Engineer: A helix-borne tyrosine, with its broad ring and hydroxyl tip, stands out at the site on this DUF4939 domain-containing protein from Salvator merianae. Our minibinder has 66 residues.

The target is: MRGCPEHAAGDHHPPMTSQEKPTPKLLLLPEKFDGSRDQLPAFLAQAQLYMQLRPEDFPSDHVKVAFLIGHLTGPAAKWAMPYLLQPSPLLANLNGFMQAMRETWGDPVQAETANRQVR

The starting binder is: SSSADEENYPILKKILKEVEEALERVRKKPPSPSTSVPIEGLENFIELIKEALKELEKRIKKEAKQ

The two are predicted to dock like this:
């Protein structure tokens, strides 16, 4: 009975018990943007870096802007719908679309509101 | 207006087709954690633009039948 040995026994299964794919930050993933103003600079920077690292996945500004819009949620997704319905020429202009987001949720000029010193 | 909607519908269809082609290209890559992000984002956009196309279709049909 020379059965097959053995090393088929399930040891195959897991080097690690529960996380066969630990994908925390290695992905450089943009979190979805919901309109929280303090998150806009990080969102745009992460999305731009992601697209720059994978240029063949993003062959045109249509695809790049689609990627940004697909990572909007909540109030930001609702804000984007009119751009699709018109449709806006910014759907083909990544820098223009990002600037429209900065004008909508960007930090107003801090210098004059400034003294966030305290009081 | 309905005439703008009739002109805008094909423009959105061309954008949809371009994004669908890009999504298919990403889907043909070997699976990896880094390919799931563009797939999810492009799929979400495709859902949104299809909603916009359906809205334009409704507007065009109302105008055609009065």
């Amino acid at each position: 009975m020379r059965g097959c040995p053995e090393h088929a026994a399930g040891d195959h299964h897991p080097p690690m018990t529960s996380q066969e794919k630990p994908t925390p930050k290695l992905l450089l993933l943009p979190e979805k943007f919901d309109g929280s103003r303090d998150q806009l600079p990080a969102f745009l920077a992460q999305a731009q870096l992601y697209m720059q690292l994978r240029p063949e996945d993003f062959p045109s500004d249509h695809v790049k802007v689609a990627f940004l819009i697909g990572h909007l949620t909540g109030p930001a997704a609702k804000w984007a719908m009119p751009y699709l319905l018109q449709p806006s020429p910014l759907l083909a202009n990544l820098n223009g679309f990002m600037q429209a987001m900065r004008e909508t949720w960007g930090d107003p000029v801090q210098a004059e509101t400034a003294n966030r010193q305290v009081r | 207006s309905s005439s703008a909607d009739e002109e805008n519908y094909p423009i959105l269809k061309k954008i949809l087709k371009e994004v669908e082609e890009a999504l298919e290209r990403v889907r043909k890559k070997p699976p990896s954690p880094s390919t799931s992000v563009p797939i999810e984002g492009l799929e979400n956009f495709i859902e949104l633009i299809k909603e916009a196309l359906k809205e334009l279709e409704k507007r065009i049909k109302k105008e055609a039948k009065q």

Analyst: That is the target's Tyr50, which the binder's second helix meets, along with Phe67 and Gly70. The first helix runs past the target's His62 and Pro87. Every structure and outcome here is computed, with nothing measured in a lab.

Engineer: The first round changes the binder's glycine 41 to alanine. In the second helix, the glycine only grazes the target's Ala66, Gly70 and His71. Does this hurt predicted binding?

Analyst: No, it helps, and this becomes the current lead. Ala41 rests on the target's Phe67 and Gly70, and the binder's Ala52 gains contact with Leu84. The methyl group probably fills a small gap, and alanine also favors a helix more than glycine does.

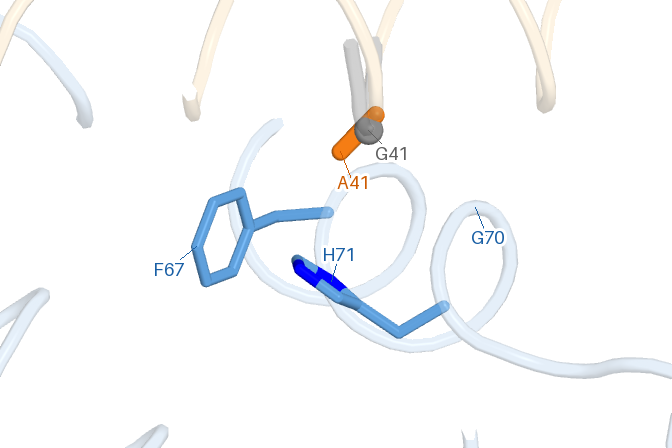
Glycine 41 to alanine beside the target's Phe67, Gly70 and His71, with the old side chain gray, the new one orange and target residues blue. These views use one predicted model apiece and draw its polar contacts as dashes; the text follows the consensus of the predictions, so the two can differ.

Engineer: Next, the first helix takes asparagine 8 to leucine, leucine 12 to arginine and arginine 25 to lysine. Asn8 touches the target's Gln86 and Pro87 and hydrogen-bonds to the Gln86 backbone. Leu12 lies on Leu84 and Pro87, while Arg25 brushes Pro59. Does the set tend to improve or spoil modelled binding?

Analyst: It tends to improve it, so all three enter the current lead. Leu8 covers the target's Leu85, Gln86 and Pro87. Arg12 hydrogen-bonds to the backbone of Tyr83, Leu84 and Gln86 and leans on Leu84 and Leu91. Lys25 has no lasting contact, and the binder's Ile11 leaves Pro87. Arginine plausibly suits the carbonyls exposed where a target helix ends, but no single change can take the credit.

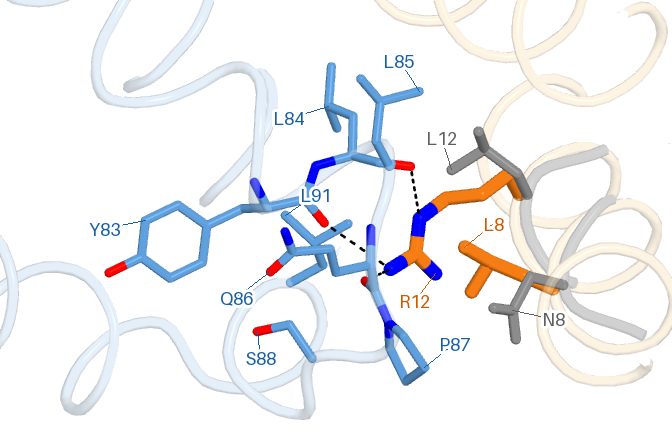
Leucine 12 to arginine and asparagine 8 to leucine, near the target's Tyr83 through Ser88 and Leu91.

Engineer: Does alanine 64 to leucine enhance predicted binding? Ala64, late in the second helix, has no stable contact with the target.

Analyst: No, it reduces it sharply, so the alanine stays. Leu64 makes no stable contact either, yet the first helix's contacts shift. Arg12 trades its bonds to the target's Tyr83 and Leu84 for one to Leu85, Leu8 leaves Leu85, and Ile11 and Arg12 meet Pro87. The contacts don't explain how position 64 causes this.

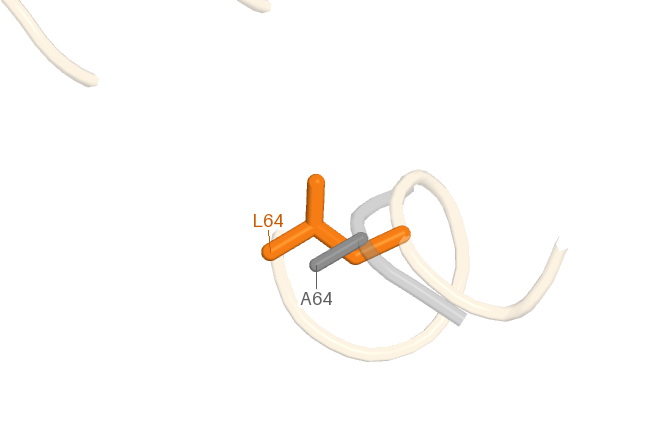
Alanine 64 to leucine, with the old binder laid onto the new pose and no target residue near enough to draw.

Engineer: Ile15, in the binder's first helix, touches the target's His62 and Leu91. Can you tell me whether isoleucine 15 to valine improves or worsens computed binding?

Analyst: Neither; it looks neutral, and the current lead is unchanged. The shorter valine keeps His62 but loses Leu91, suggesting that this second contact adds little.

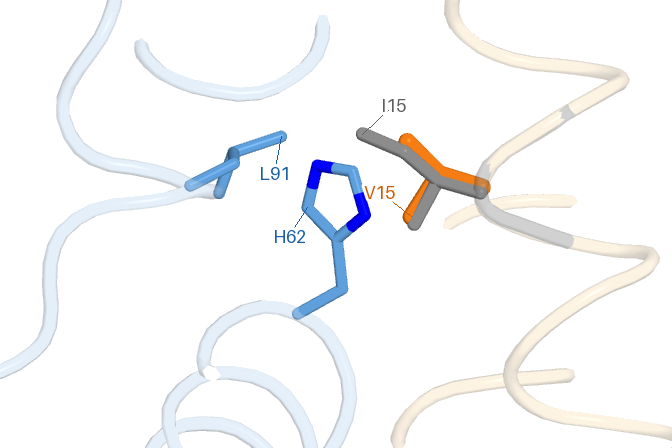
Isoleucine 15 to valine beside the target's His62 and Leu91.

Engineer: Arg12 bonds to the target's backbone at Tyr83, Leu84 and Gln86 and lies against Leu84 and Leu91. If we change arginine 12 to isoleucine, is the binder expected to hold on any differently?

Analyst: Yes, its predicted hold is far weaker, so arginine stays. The variant has no reliable placement on the target. Isoleucine's side chain cannot donate hydrogen bonds, which may be the cause. The starting design does dock with leucine here, so isoleucine's branching close to the backbone may also matter.

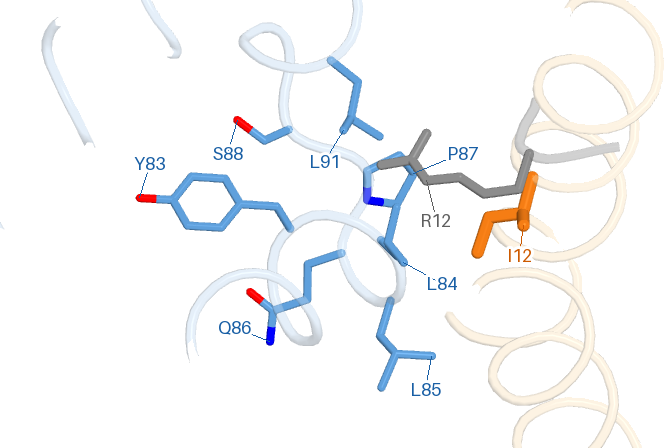
Arginine 12 to isoleucine near the target's Tyr83 through Ser88 and Leu91.

Engineer: Ala52, in the second helix, sits against the target's Leu84 and Leu85. Does alanine 52 to proline hurt modelled binding?

Analyst: Yes, it hurts badly and is dropped. Pro52 retains only Leu85, and the binder's Leu56 loses its contact with that residue. Proline lacks the backbone hydrogen a helix needs, so it probably distorts this stretch.

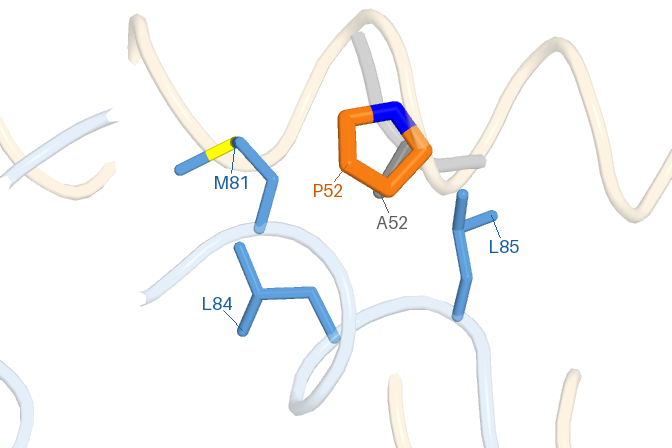
Alanine 52 to proline beside the target's Met81, Leu84 and Leu85.

Engineer: The same helix sets Leu42 on the target's Ala66 and Phe67. Does leucine 42 to glutamate tend to improve or spoil predicted binding?

Analyst: It spoils it severely, so leucine remains. No trustworthy binding arrangement emerges. The likely cost is burying a negative charge on a nonpolar patch with nothing to pair it.

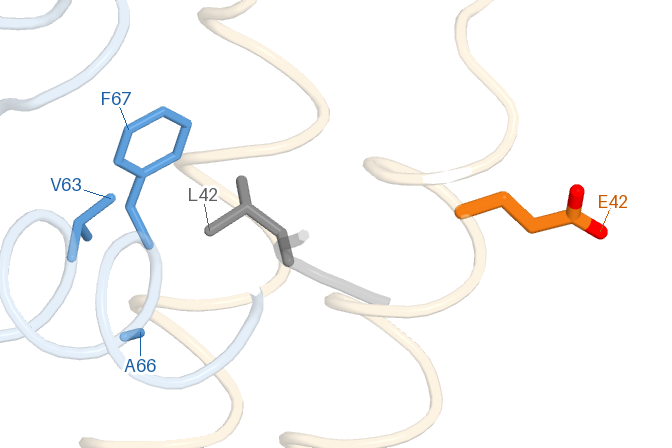
Leucine 42 to glutamate, laid onto the earlier design's pose, by the target's Val63, Ala66 and Phe67.

Engineer: At the start of that helix, Ser34 hydrogen-bonds through its backbone to the target's Tyr50. Does serine 34 to isoleucine enhance computed binding?

Analyst: No, it is about the same, and serine is kept. Ile34 preserves the bond, which needs no particular side chain, and adds contact with Tyr50 and Arg54. The binder's Leu42 gains the target's Val63, but its Lys29 comes close to the similarly charged Arg54. Gains and repulsion may cancel.

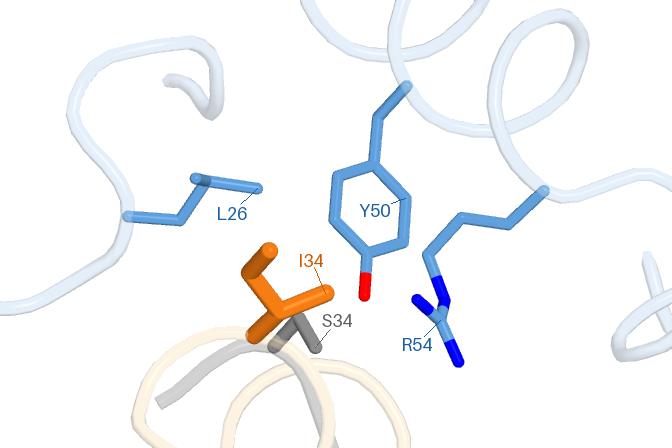
Serine 34 to isoleucine near the target's Leu26, Tyr50 and Arg54.

Engineer: Glu18, in the first helix, hydrogen-bonds to the target's Ser60 and His62 and rests on the histidine. Does glutamate 18 to leucine improve or worsen predicted binding?

Analyst: It worsens it, so glutamate stays. Leucine still touches His62 but forms neither hydrogen bond. This polar spot appears to want an acceptor as well as contact.

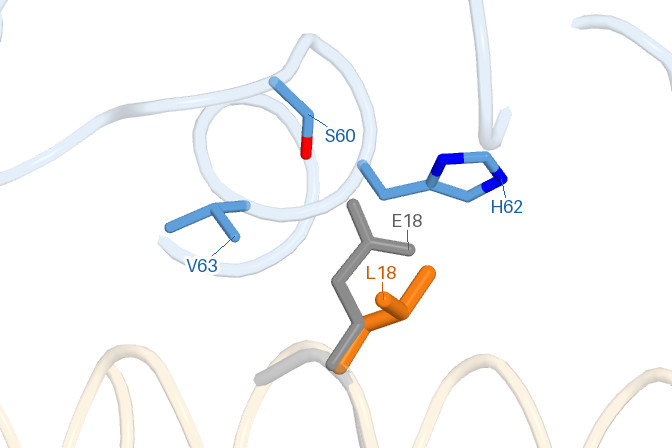
Glutamate 18 to leucine beside the target's Ser60, His62 and Val63.

Engineer: In the current lead, Ala41 touches the target's Phe67, Gly70 and His71. With alanine 41 to leucine, does the modelled hold differ?

Analyst: Yes, the binder is predicted to lose much of its hold, and alanine is retained. Leu41 meets the same residues, but the binder's Val37 comes off Phe67. Taken with the glycine result, this suggests room for a methyl group, while leucine wedges the surfaces apart.

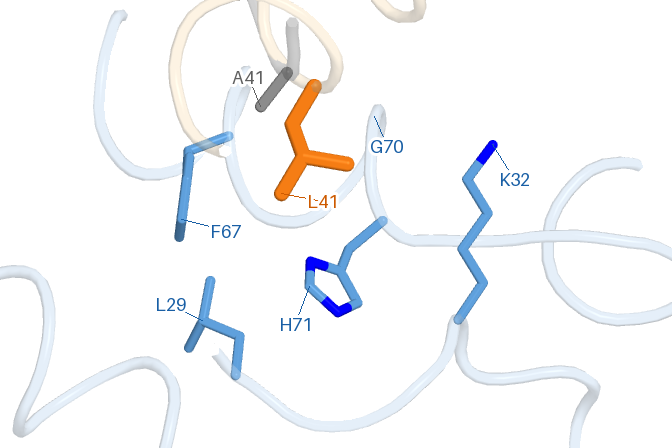
Alanine 41 to leucine among the target's Leu29, Lys32, Phe67, Gly70 and His71.

Engineer: The binder's Leu8 lies over the target's Leu85, Gln86 and Pro87. Does leucine 8 to glutamate hurt expected binding?

Analyst: Yes, the predicted loss is large, so leucine stays. Glu8 finds no lasting contact. The binder's Arg12 gives up its bonds to Tyr83 and Gln86 and its packing with Leu84, moving to the Leu85 backbone and Pro87. Both asparagine and leucine reach this loop, so glutamate's charge is the likely obstacle.

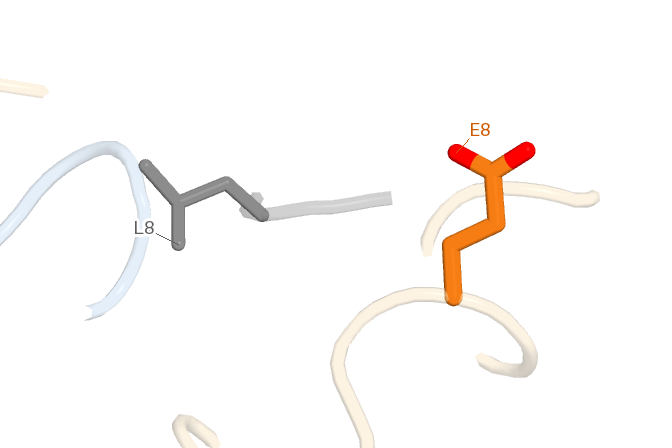
Leucine 8 to glutamate, with the old binder laid onto the new pose and no target residue within drawing range.

Engineer: Pro38, early in the second helix, rests on the target's Tyr50. Does proline 38 to threonine tend to improve or spoil computed binding?

Analyst: It tends to improve it, and threonine joins the current lead. Thr38 hydrogen-bonds to Tyr50 and touches the target's Phe58, while the binder's Ser34 settles against Tyr50. Threonine offers a hydroxyl and a methyl, which probably suits this partly polar, aromatic corner.

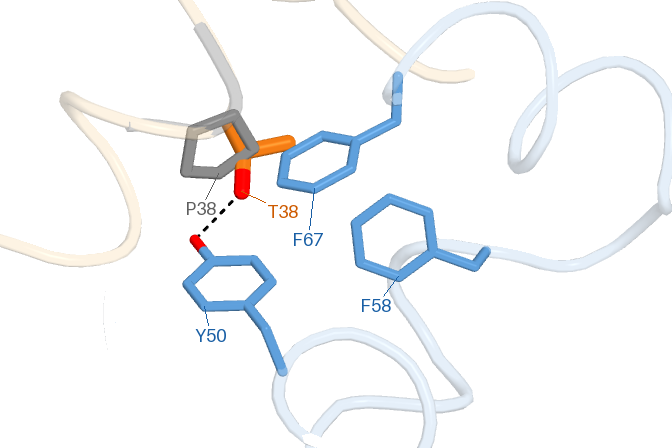
Proline 38 to threonine near the target's Tyr50, Phe58 and Phe67.

Engineer: Its neighbor Val37 nestles among the target's Leu29, Tyr50 and Phe67. Does valine 37 to isoleucine enhance predicted binding?

Analyst: No, it is essentially unaltered, and valine stays. Isoleucine touches the same residues, so the extra carbon seems to fit without adding anything useful.

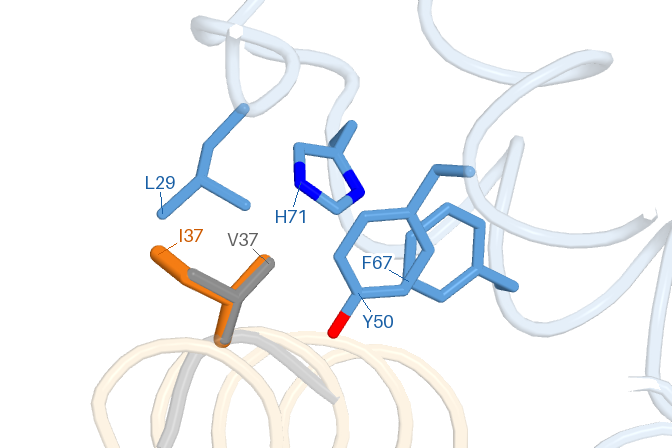
Valine 37 to isoleucine among the target's Leu29, Tyr50, Phe67 and His71.

Engineer: Now come lysine 29 to arginine, glutamate 40 to tyrosine and leucine 56 to arginine. Lys29, in the binder's connecting loop, forms a salt bridge with the target's Asp57. In the second helix, Glu40 forms one with Lys32, and Leu56 touches Leu85. Do these improve or worsen modelled binding?

Analyst: They worsen it greatly, and none is kept. Arg29 pairs with the target's Glu56 and Asp57, Tyr40 touches and hydrogen-bonds to Lys32, and the binder's Arg56 still meets Leu85. Leu8, Ile11 and Arg12 rearrange as they do with leucine at 64. The lost Glu40 salt bridge or the new charge beside Leu85 could contribute, but the effects can't be separated.

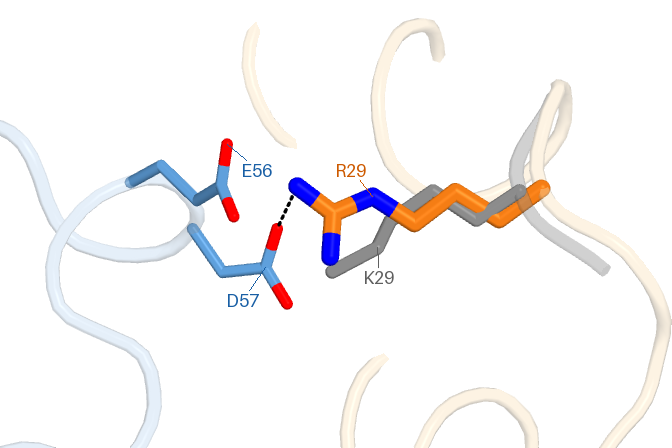
Lysine 29 to arginine beside the target's Glu56 and Asp57.

Engineer: Ile15 still contacts the target's His62 and Leu91. If we swap isoleucine 15 to threonine, does the predicted hold change?

Analyst: Not really; it is much as before, so isoleucine remains. Like valine, threonine keeps His62 and loses Leu91. The position apparently tolerates a smaller side chain, even a polar one.

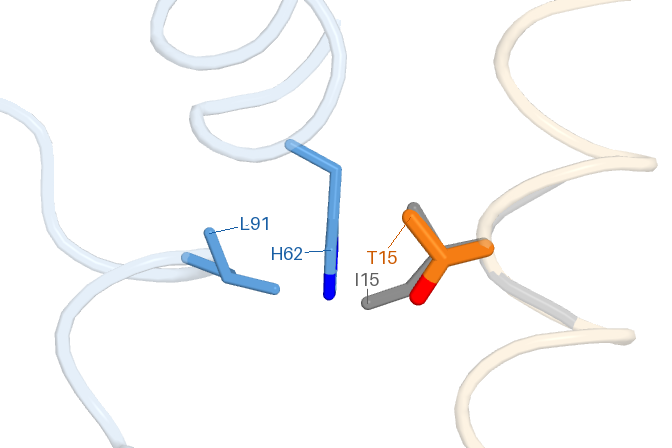
Isoleucine 15 to threonine beside the target's His62 and Leu91.

Engineer: Take valine 37 to leucine, phenylalanine 45 to leucine and alanine 52 to serine, all in the second helix. Val37 touches the target's Leu29, Tyr50 and Phe67; Phe45 touches Ala66, Ile69 and Leu84; Ala52 touches Leu84 and Leu85. Does the combination hurt computed binding?

Analyst: Yes, heavily, and the current lead stands. The variant has no dependable docked position. Reshaping one nonpolar contact, shrinking another and making a third polar may together undo the fit, though none can be blamed alone.

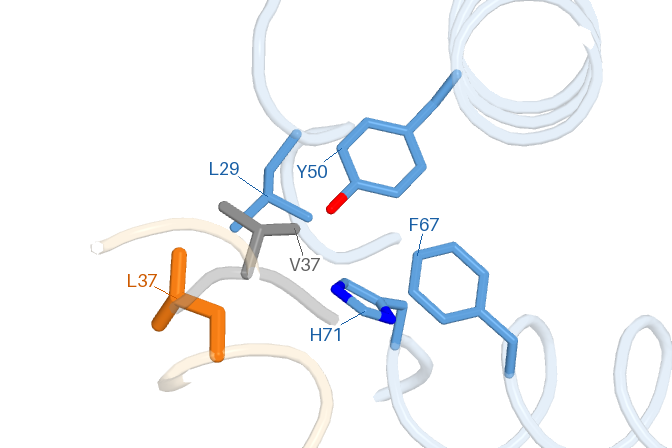
Valine 37 to leucine among the target's Leu29, Tyr50, Phe67 and His71.

Engineer: Which design comes out best overall?

Analyst: The one from round twelve, carrying Leu8, Arg12, Lys25, Thr38 and Ala41. Its interface is confidently modelled, and its predicted binding is far better than the starting design's.

Its sequence is: SSSADEELYPIRKKILKEVEEALEKVRKKPPSPSTSVTIEALENFIELIKEALKELEKRIKKEAKQ

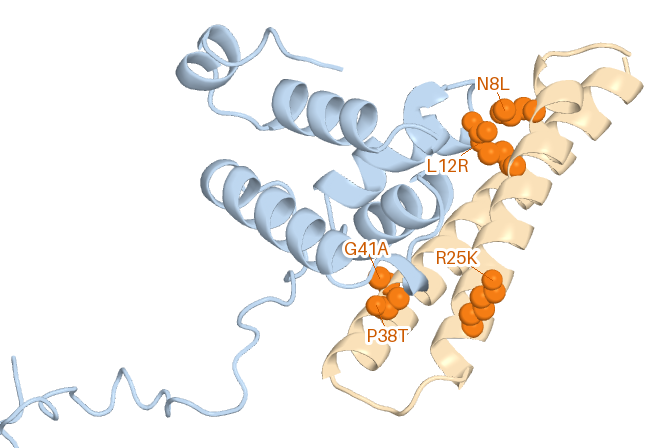
The whole final complex, with the target pale blue, the binder pale orange and side chains that differ from the start as orange spheres.

Engineer: So what does this target want from a binder?

Analyst: The predictions favor a closely fitted nonpolar core on the binder's second helix: valine or isoleucine at 37, a small alanine at 41 and leucine at 42, all around the target's Phe67. Phe45 and Ala52 extend that face to the target's Leu84, though Phe45 is never changed alone.

Around the core, they favor well-placed hydrogen bonds: the binder's Thr38 to the target's Tyr50, Glu18 to Ser60 and His62, and Arg12 to the backbone around Leu84, with Leu8 covering the adjacent loop. Binder positions 15 and 34 tolerate the alternatives tried.

They disfavor negative charge at binder positions 8 and 42, bulk at 41, proline at 52, and nonpolar replacements for Arg12 or Glu18. Leucine at 64 also fares poorly, so even a position away from the interface cannot be assumed free to change.